The target is the anti-sigma factor antagonist from Streptomyces: MPPPQLNVYRHDRDTRALITLAGEIDLATAPQVSKALAECLPDGIRSIDVDLTAVTFCGASGLNAFLTAFRLVTDAGMTLRLHYPSQTMARVIEITGTGFLLHPVLTGRARSHRVPVAVGGAL

The starting antibody Fv, numbered sequentially along each chain: VH: QVQLVQSGAEVKKPGASVKVSCKASGYTFTDANIEWVRQAPRQGLEWMGEIRLLINTARLNQKFKDRVTMTRDTSTSTVYMELSSLRSEDTAVYYCARSEKFDGPDYWGQGTLVTVSS VL: DIVMTQTPLSLSVTPGQPASISCRSSQSLLYSDGETLLYWYLHKPGQPPQLLIYEASNRESGVPDRFSGSGSGTDFTLKISRVEAEDVGVYYCMQSYQQPHTFGGGTKVEIK

Predicted starting complex, target first:
Amino acid sequence: MPPPQLNVYRHDRDTRALITLAGEIDLATAPQVSKALAECLPDGIRSIDVDLTAVTFCGASGLNAFLTAFRLVTDAGMTLRLHYPSQTMARVIEITGTGFLLHPVLTGRARSHRVPVAVGGAL
Amino acid sequence: QVQLVQSGAEVKKPGASVKVSCKASGYTFTDANIEWVRQAPRQGLEWMGEIRLLINTARLNQKFKDRVTMTRDTSTSTVYMELSSLRSEDTAVYYCARSEKFDGPDYWGQGTLVTVSS
Amino acid sequence: DIVMTQTPLSLSVTPGQPASISCRSSQSLLYSDGETLLYWYLHKPGQPPQLLIYEASNRESGVPDRFSGSGSGTDFTLKISRVEAEDVGVYYCMQSYQQPHTFGGGTKVEIK
């Protein structure tokens, strides 16, 4: 197996997690994506945003990892959204009818935002 | 205290380039992004783009894509915006601003006046 | 691009009187986490823009409670319950729903 071609970064703010992916999401690297998304569940996260700006390739394994995570996350009452897919990835999402990964159904949940000054805390 | 300090005013001739610096302090440099916004005289605010500091990748307003470069120096916690092929209509105050995740900017630099004239 | 339309272009207000500024977006700004990605800024002469309201209705820390934001979907309002001399400047709405981020044309507030 060649060296890993994907870097995964996580930055949390309150109950929101930003997962930043850089590189290629293929059969060898998709497990890293699945692991990062699944790890948000026990950590008290309520919403997950995935930044795809630096993703240069996403194969079927990557799309499946996102679909599996989406189901897992939404079953737990959380949200998952992908941001800034490449043109190619956006076309694949369109063709496969998985547009909810980019534009999920909104729940009308309580506001998620910056920590209020009076209640500021780490999660 | 979050603080963004920009380089001083510049006067340039048409066709030249300008490079504005924005030094960040009071937070972990790569935990947020830096956006650039400009305001021409008697005009509104115009978004130029952002640099995602963690992954060192810029996303630019298409209007400026061919003329703007955004870079970082993590050792000095400084972001640079370079605008090339200057025209008189590029005369403006240029602001850097911090934003977290997908939020709008919360802290702004003091602004840098760039004047483009013959 | 999302077009942000502000009205009015200017307001001349007697001190102590209310002011209301409207902002309309060309598409919904409601995001997946239930937040509306609409922001209000005040640009005072000689100063950088100052964040007043984030996510349509939340007052930024240190902003007086006479400022309030409301609205949903595509229609948003900034209200100042009692305008004071330090409120003079140009008010902008801005969306971060998608890039390029775009601002409204601005509303200049002056004291009569």

Every structure and binding change here comes from a computational model judging predicted interfaces, not from measurement.

## Light-chain 31 and 35

The starting design has no reliable pose from which to read contacts. Is changing light-chain tyrosine 31 to glutamine and glutamate 35 to arginine predicted to strengthen or weaken binding?

It is predicted to strengthen it, and this variant becomes the best design so far. Gln31 hydrogen-bonds to target Asp49 and Arg81. Arg35 forms a salt bridge with Asp49, although it also lies against the target's like-charged Arg16. Polar pairing around Asp49 may explain the gain, but neither substitution can be credited alone.

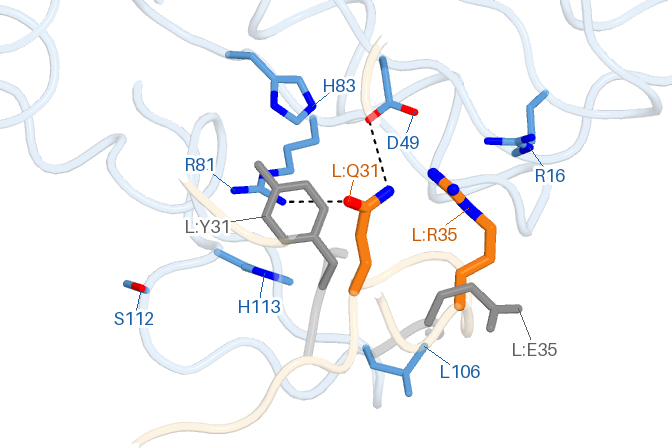
Light-chain tyrosine 31 to glutamine and glutamate 35 to arginine, with old side chains gray, new ones orange, and target residues including Arg16, Asp49 and Arg81 blue. Here and below, any dashes link polar atoms that lie close in one sampled model; the description keeps to bonds found in a majority of the models.

## Heavy-chain 103 and light-chain 32

Heavy-chain Asp103 forms salt bridges with target Arg13 and Arg16, while light-chain Ser32 touches target Pro104. How does a variant taking aspartate 103 to lysine and serine 32 to asparagine compare with the best design so far?

It is predicted to bind more weakly and is dropped. No dependable pose emerges, but a lysine facing two arginines would plausibly turn attraction into repulsion.

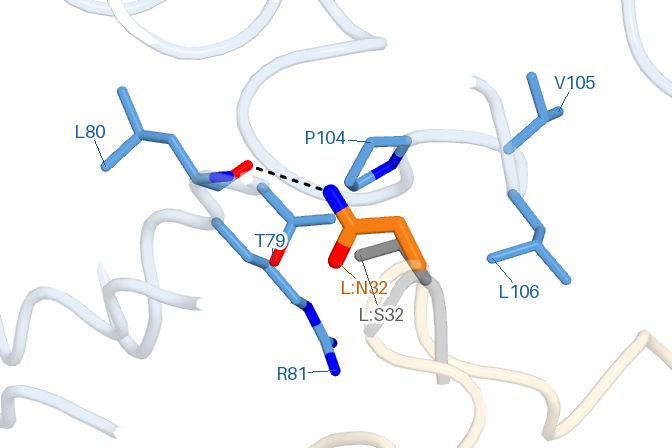
Light-chain serine 32 to asparagine, with target Thr79, Pro104 and Leu106.

## Light-chain 33

Light-chain Asp33 rests on target Ser47, near the similarly negative Asp49. Does changing aspartate 33 to lysine strengthen binding?

No, predicted binding stays about the same, so aspartate remains. Lys33 only grazes target Thr79 and Leu106. Elsewhere, light-chain Glu55 gains a salt bridge to target Arg16, while heavy-chain Ile55 loses target Thr20. Such gains and losses may cancel.

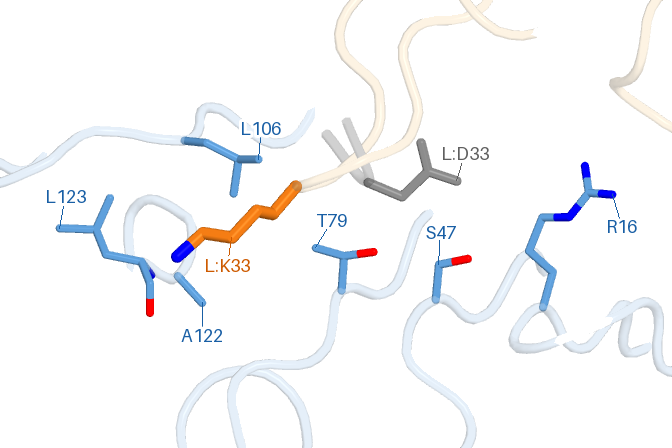
Light-chain aspartate 33 to lysine, with target Ser47, Thr79 and Leu106.

## Heavy-chain 52 and 54

Heavy-chain Arg52 forms a salt bridge with target Asp51, hydrogen-bonds to Thr53 and touches Tyr84. Heavy-chain Leu54 leans on target Tyr9. Would the antibody bind better or worse after changing arginine 52 to isoleucine and leucine 54 to isoleucine?

Far better, by prediction, and both substitutions carry forward. Ile52 keeps only a contact with Thr53, while Ile54 reaches target Thr20 as well as Tyr9. Heavy-chain Ile55 also settles against Tyr9. Better nonpolar packing on these strands may outweigh the lost polar bonds, including light-chain Arg35's salt bridge, though each substitution's share is unknown.

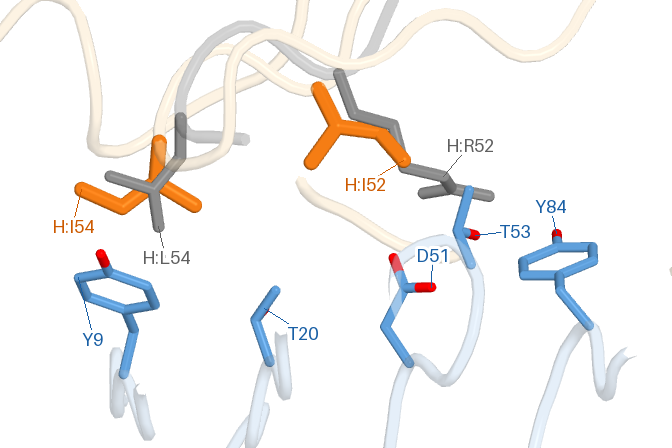
Heavy-chain arginine 52 to isoleucine and leucine 54 to isoleucine, with target Tyr9, Thr20, Asp51 and Thr53.

## Heavy-chain 102 and light-chain 33

Heavy-chain Phe102 lies against target Asp49, Asp51, His83 and Tyr84, and light-chain Asp33 sits by target Ser47 and Asp49. Should we expect phenylalanine 102 to glutamate, together with aspartate 33 to asparagine, to strengthen or weaken binding?

The pair is predicted to weaken it greatly, and neither is kept. The model cannot place this variant reliably. A likely cause is the exchange of a broad ring for a negative charge beside two target aspartates.

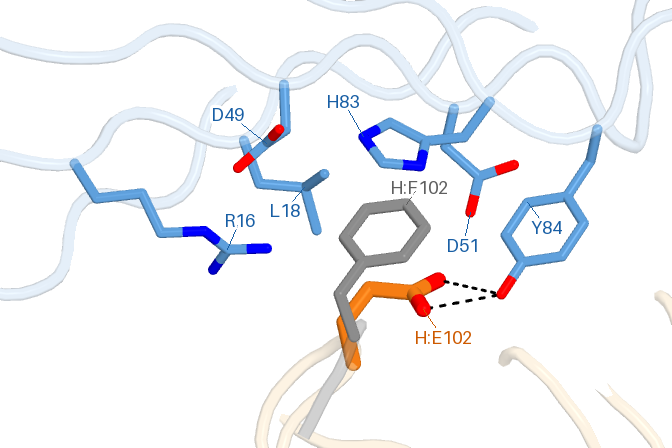
Heavy-chain phenylalanine 102 to glutamate, with target Asp49, Asp51, His83 and Tyr84.

## Heavy-chain 100

Heavy-chain Glu100 hydrogen-bonds to target His11 and rests against Arg13. How does binding compare after changing glutamate 100 to serine?

Modelled binding is weaker, so glutamate stays. Ser100 scarcely reaches Arg13, the His11 bond disappears, and heavy-chain Phe102 loses target Tyr84. Serine is probably too short here, and a new salt bridge from light-chain Glu55 to target Arg16 apparently cannot compensate.

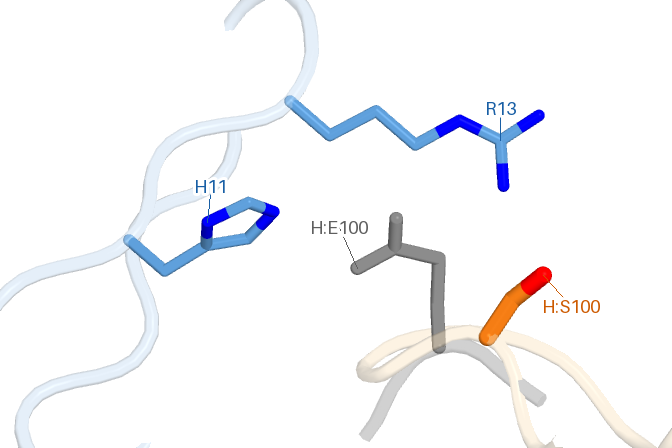
Heavy-chain glutamate 100 to serine, with target His11 and Arg13.

## Heavy-chain 52 and light-chain 35

Heavy-chain Ile52 touches target Thr53, and light-chain Arg35 lies against target Arg16 despite their shared charge. Does changing isoleucine 52 to asparagine and arginine 35 to glutamate strengthen binding?

No, computed binding gets much weaker, and the variant is set aside. Asn52 hydrogen-bonds to target Asp51, but Glu35 finds no lasting partner. Heavy-chain Ile54 loses target Thr20, and light-chain Gln31 loses its bond to target Asp49, suggesting that both patches are disturbed.

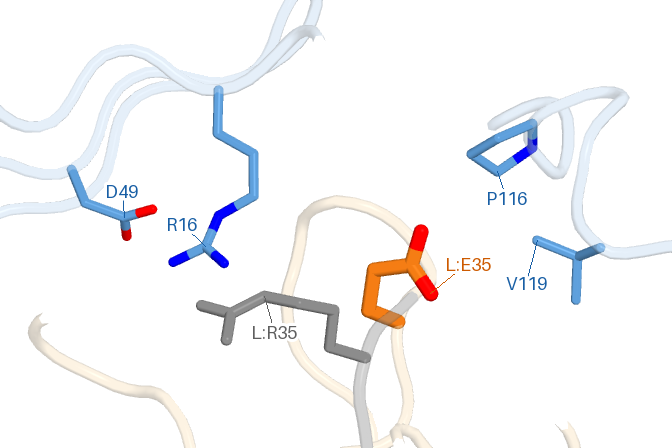
Light-chain arginine 35 to glutamate, with target Arg16 and Asp49.

## Heavy-chain 31 and light-chain 99

Heavy-chain Asp31 contacts target His11, and light-chain Gln99 contacts target Tyr84. Would binding be better or worse after changing aspartate 31 to leucine and glutamine 99 to phenylalanine?

Far worse, the model predicts, so both are discarded. Without a trustworthy pose, contacts cannot explain the loss. Perhaps one or both sites suit a polar side chain better than a larger, greasy one.

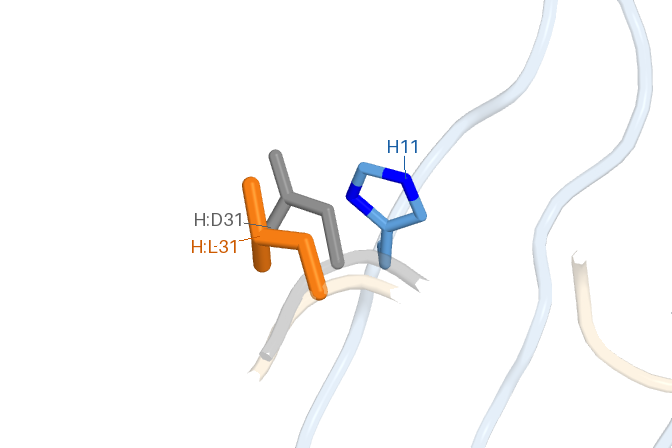
Heavy-chain aspartate 31 to leucine, with target His11.

## Heavy-chain 55

Heavy-chain Ile55 nestles against target Tyr9, Thr20 and Ala54. Is isoleucine 55 to valine predicted to strengthen or weaken binding?

It is predicted to strengthen it, making this the best design so far. Val55 keeps those partners and adds target Ala22, while light-chain Gln31 regains a hydrogen bond to target Arg81. Valine is branched like isoleucine but one carbon smaller, which may let the loop sit closer.

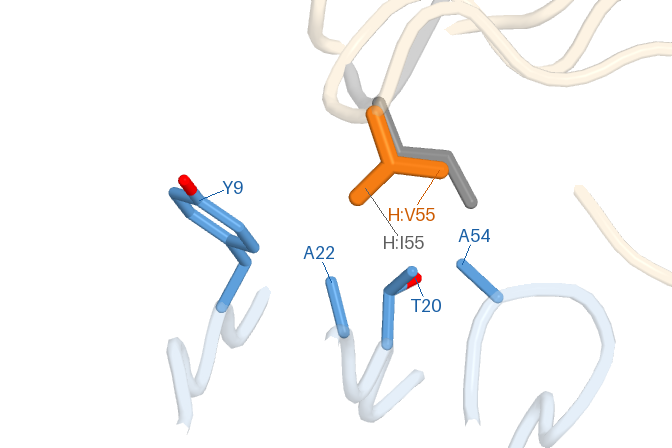
Heavy-chain isoleucine 55 to valine, with target Tyr9, Thr20, Ala22 and Ala54.

## Heavy-chain 59

Heavy-chain Arg59 makes a salt bridge to target Asp51, hydrogen-bonds to Thr53, and presses against Thr53 and Tyr84. How does the arginine 59 to histidine variant compare with the best design so far?

It is predicted to bind far more weakly, so arginine stays. His59 merely brushes Thr53 and Tyr84. Shorter and mostly uncharged, histidine probably cannot replace the link to Asp51, and the loss comes even though light-chain Arg35 recovers its salt bridge to target Asp49.

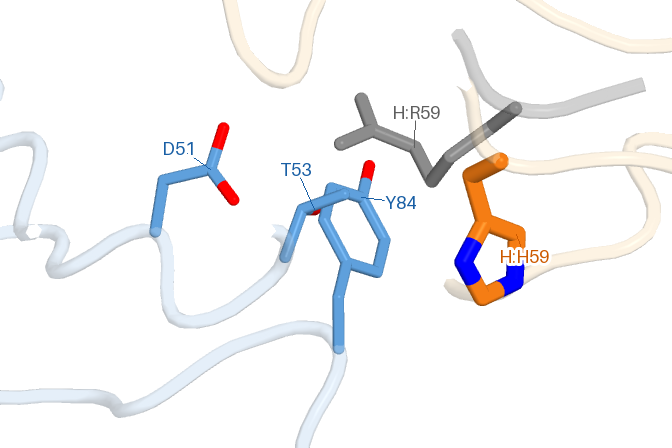
Heavy-chain arginine 59 to histidine, with target Asp51, Thr53 and Tyr84.

## Heavy-chain 54 and light-chain 33

Heavy-chain Ile54 covers target Tyr9 and Thr20, while light-chain Asp33 sits near target Asp49. Does changing isoleucine 54 to aspartate and aspartate 33 to glutamate strengthen binding?

No, predicted binding weakens, and neither carries forward. Asp54 touches the same partners and Glu33 meets target Ser47, but light-chain Gln31 loses its bonds to target Asp49 and Arg81. The cost may lie there, or in stripping water from a charge at position 54.

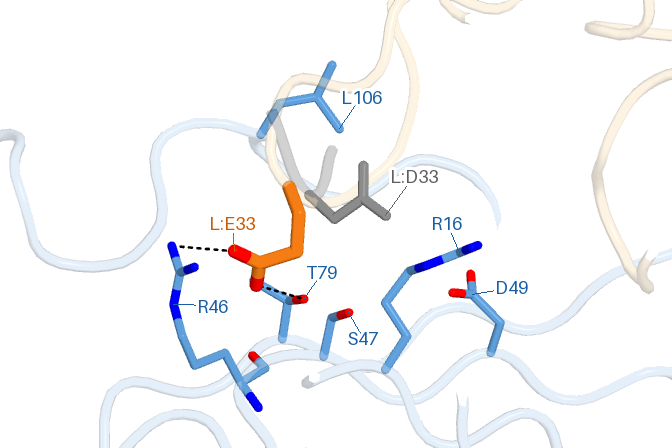
Light-chain aspartate 33 to glutamate, with target Ser47 and Asp49.

## Heavy-chain 102 and light-chain 32

Heavy-chain Phe102 meets target Asp49, Asp51, His83 and Tyr84, and light-chain Ser32 meets target Pro104. Would the antibody bind better or worse after changing phenylalanine 102 to leucine and serine 32 to isoleucine?

Neither: binding is expected to be similar, and the best design so far stands. Leu102 trades Asp51 for target Leu18, while Ile32 adds target Thr79 and Leu106. A ring may be dispensable at 102, unless the extra packing at 32 masks a loss.

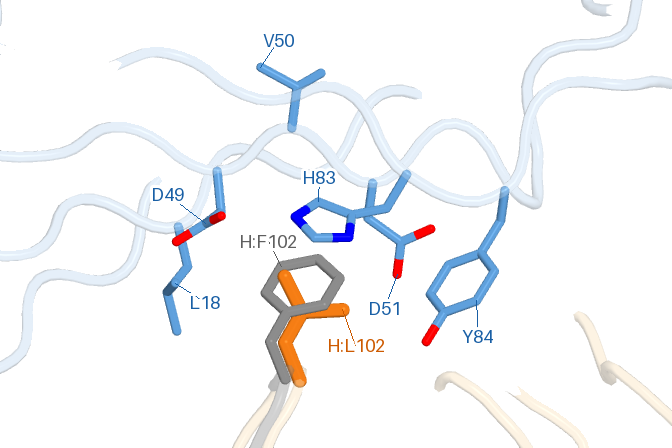
Heavy-chain phenylalanine 102 to leucine, with target Leu18, Asp49, His83 and Tyr84.

## Heavy-chain 52 and 102

Heavy-chain Ile52 rests on target Thr53, and heavy-chain Phe102 spans target Asp49, Asp51, His83 and Tyr84. Is changing isoleucine 52 to threonine and phenylalanine 102 to arginine predicted to strengthen or weaken binding?

The prediction is weaker binding, so both are left behind. Thr52 hydrogen-bonds to Asp51, and Arg102 to His83 and Tyr84. Yet Arg102 pairs with neither aspartate and approaches target Arg81, while light-chain Gln31 loses its Asp49 bond. Repulsion and reduced nonpolar packing may outweigh the new bonds.

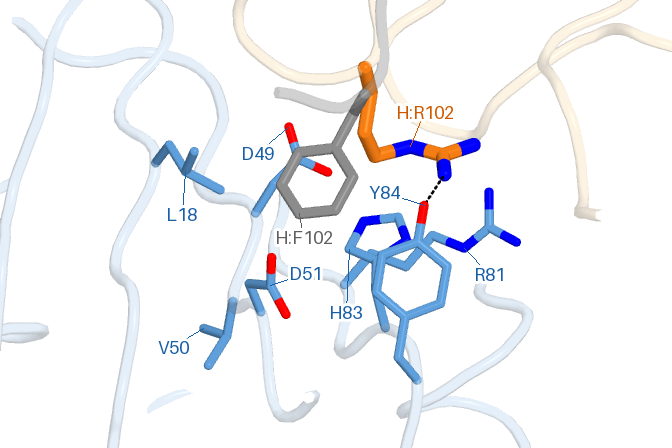
Heavy-chain phenylalanine 102 to arginine, with target Arg81, His83 and Tyr84.

## Light-chain 35 and 97

Light-chain Arg35 lies along target Arg16, and light-chain Tyr97 just skims target Arg81. How does binding compare after changing arginine 35 to lysine and tyrosine 97 to arginine?

Computed binding is weaker, and the variant is not kept. Lys35 stays near Arg16 without packing against it, and Arg97 brings a positive charge close to Arg81. Repulsion probably contributes, as may the hydrogen bonds lost from heavy-chain Glu100 to target His11 and from light-chain Gln31 to target Asp49.

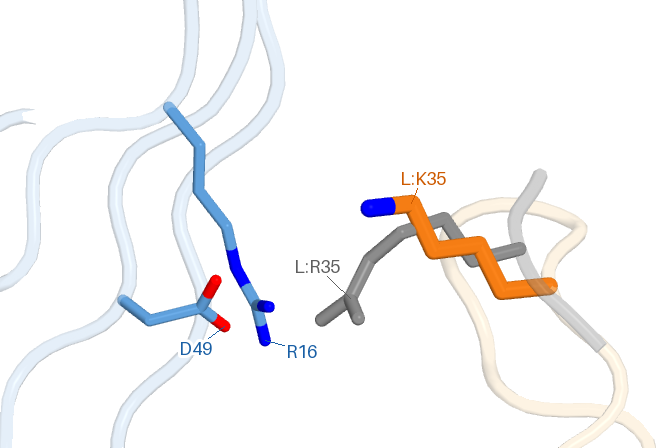
Light-chain arginine 35 to lysine, with target Arg16 and Asp49.

## What this target wants

The best design overall combines light-chain Gln31 and Arg35 with heavy-chain Ile52, Ile54 and Val55. It is predicted to bind far better than the start, with moderate confidence in the modelled interface.

Its sequence: VH: QVQLVQSGAEVKKPGASVKVSCKASGYTFTDANIEWVRQAPRQGLEWMGEIILIVNTARLNQKFKDRVTMTRDTSTSTVYMELSSLRSEDTAVYYCARSEKFDGPDYWGQGTLVTVSS VL: DIVMTQTPLSLSVTPGQPASISCRSSQSLLQSDGRTLLYWYLHKPGQPPQLLIYEASNRESGVPDRFSGSGSGTDFTLKISRVEAEDVGVYYCMQSYQQPHTFGGGTKVEIK

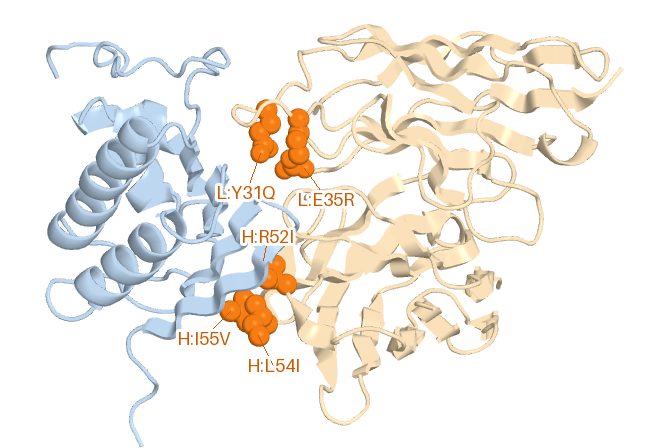
The whole final complex, with the target pale blue, the binder pale orange, and side chains that differ from the start as orange spheres.

The predictions favor branched, nonpolar side chains at heavy-chain 54 and 55, over the target strands bearing Tyr9, Thr20 and Ala22. They also favor isoleucine at heavy-chain 52 and a sizeable hydrophobic residue at heavy-chain 102, although neither position is varied alone.

Around this packing, they favor polar groups that reach their partners. The clearest cases are heavy-chain Arg59 with target Asp51 and heavy-chain Glu100 with target His11. Paired substitutions also support heavy-chain Asp103 facing target Arg13 and Arg16, and light-chain Gln31 bridging target Asp49 and Arg81.

The predictions argue against shortening heavy-chain 59 or 100 and, less directly, against charge at heavy-chain 54 or 102 and positive charge at heavy-chain 103 or light-chain 97. Nearby like charges are not always worth reversing, however: doing so brings no predicted gain at light-chain 33 and accompanies a large predicted loss at light-chain 35.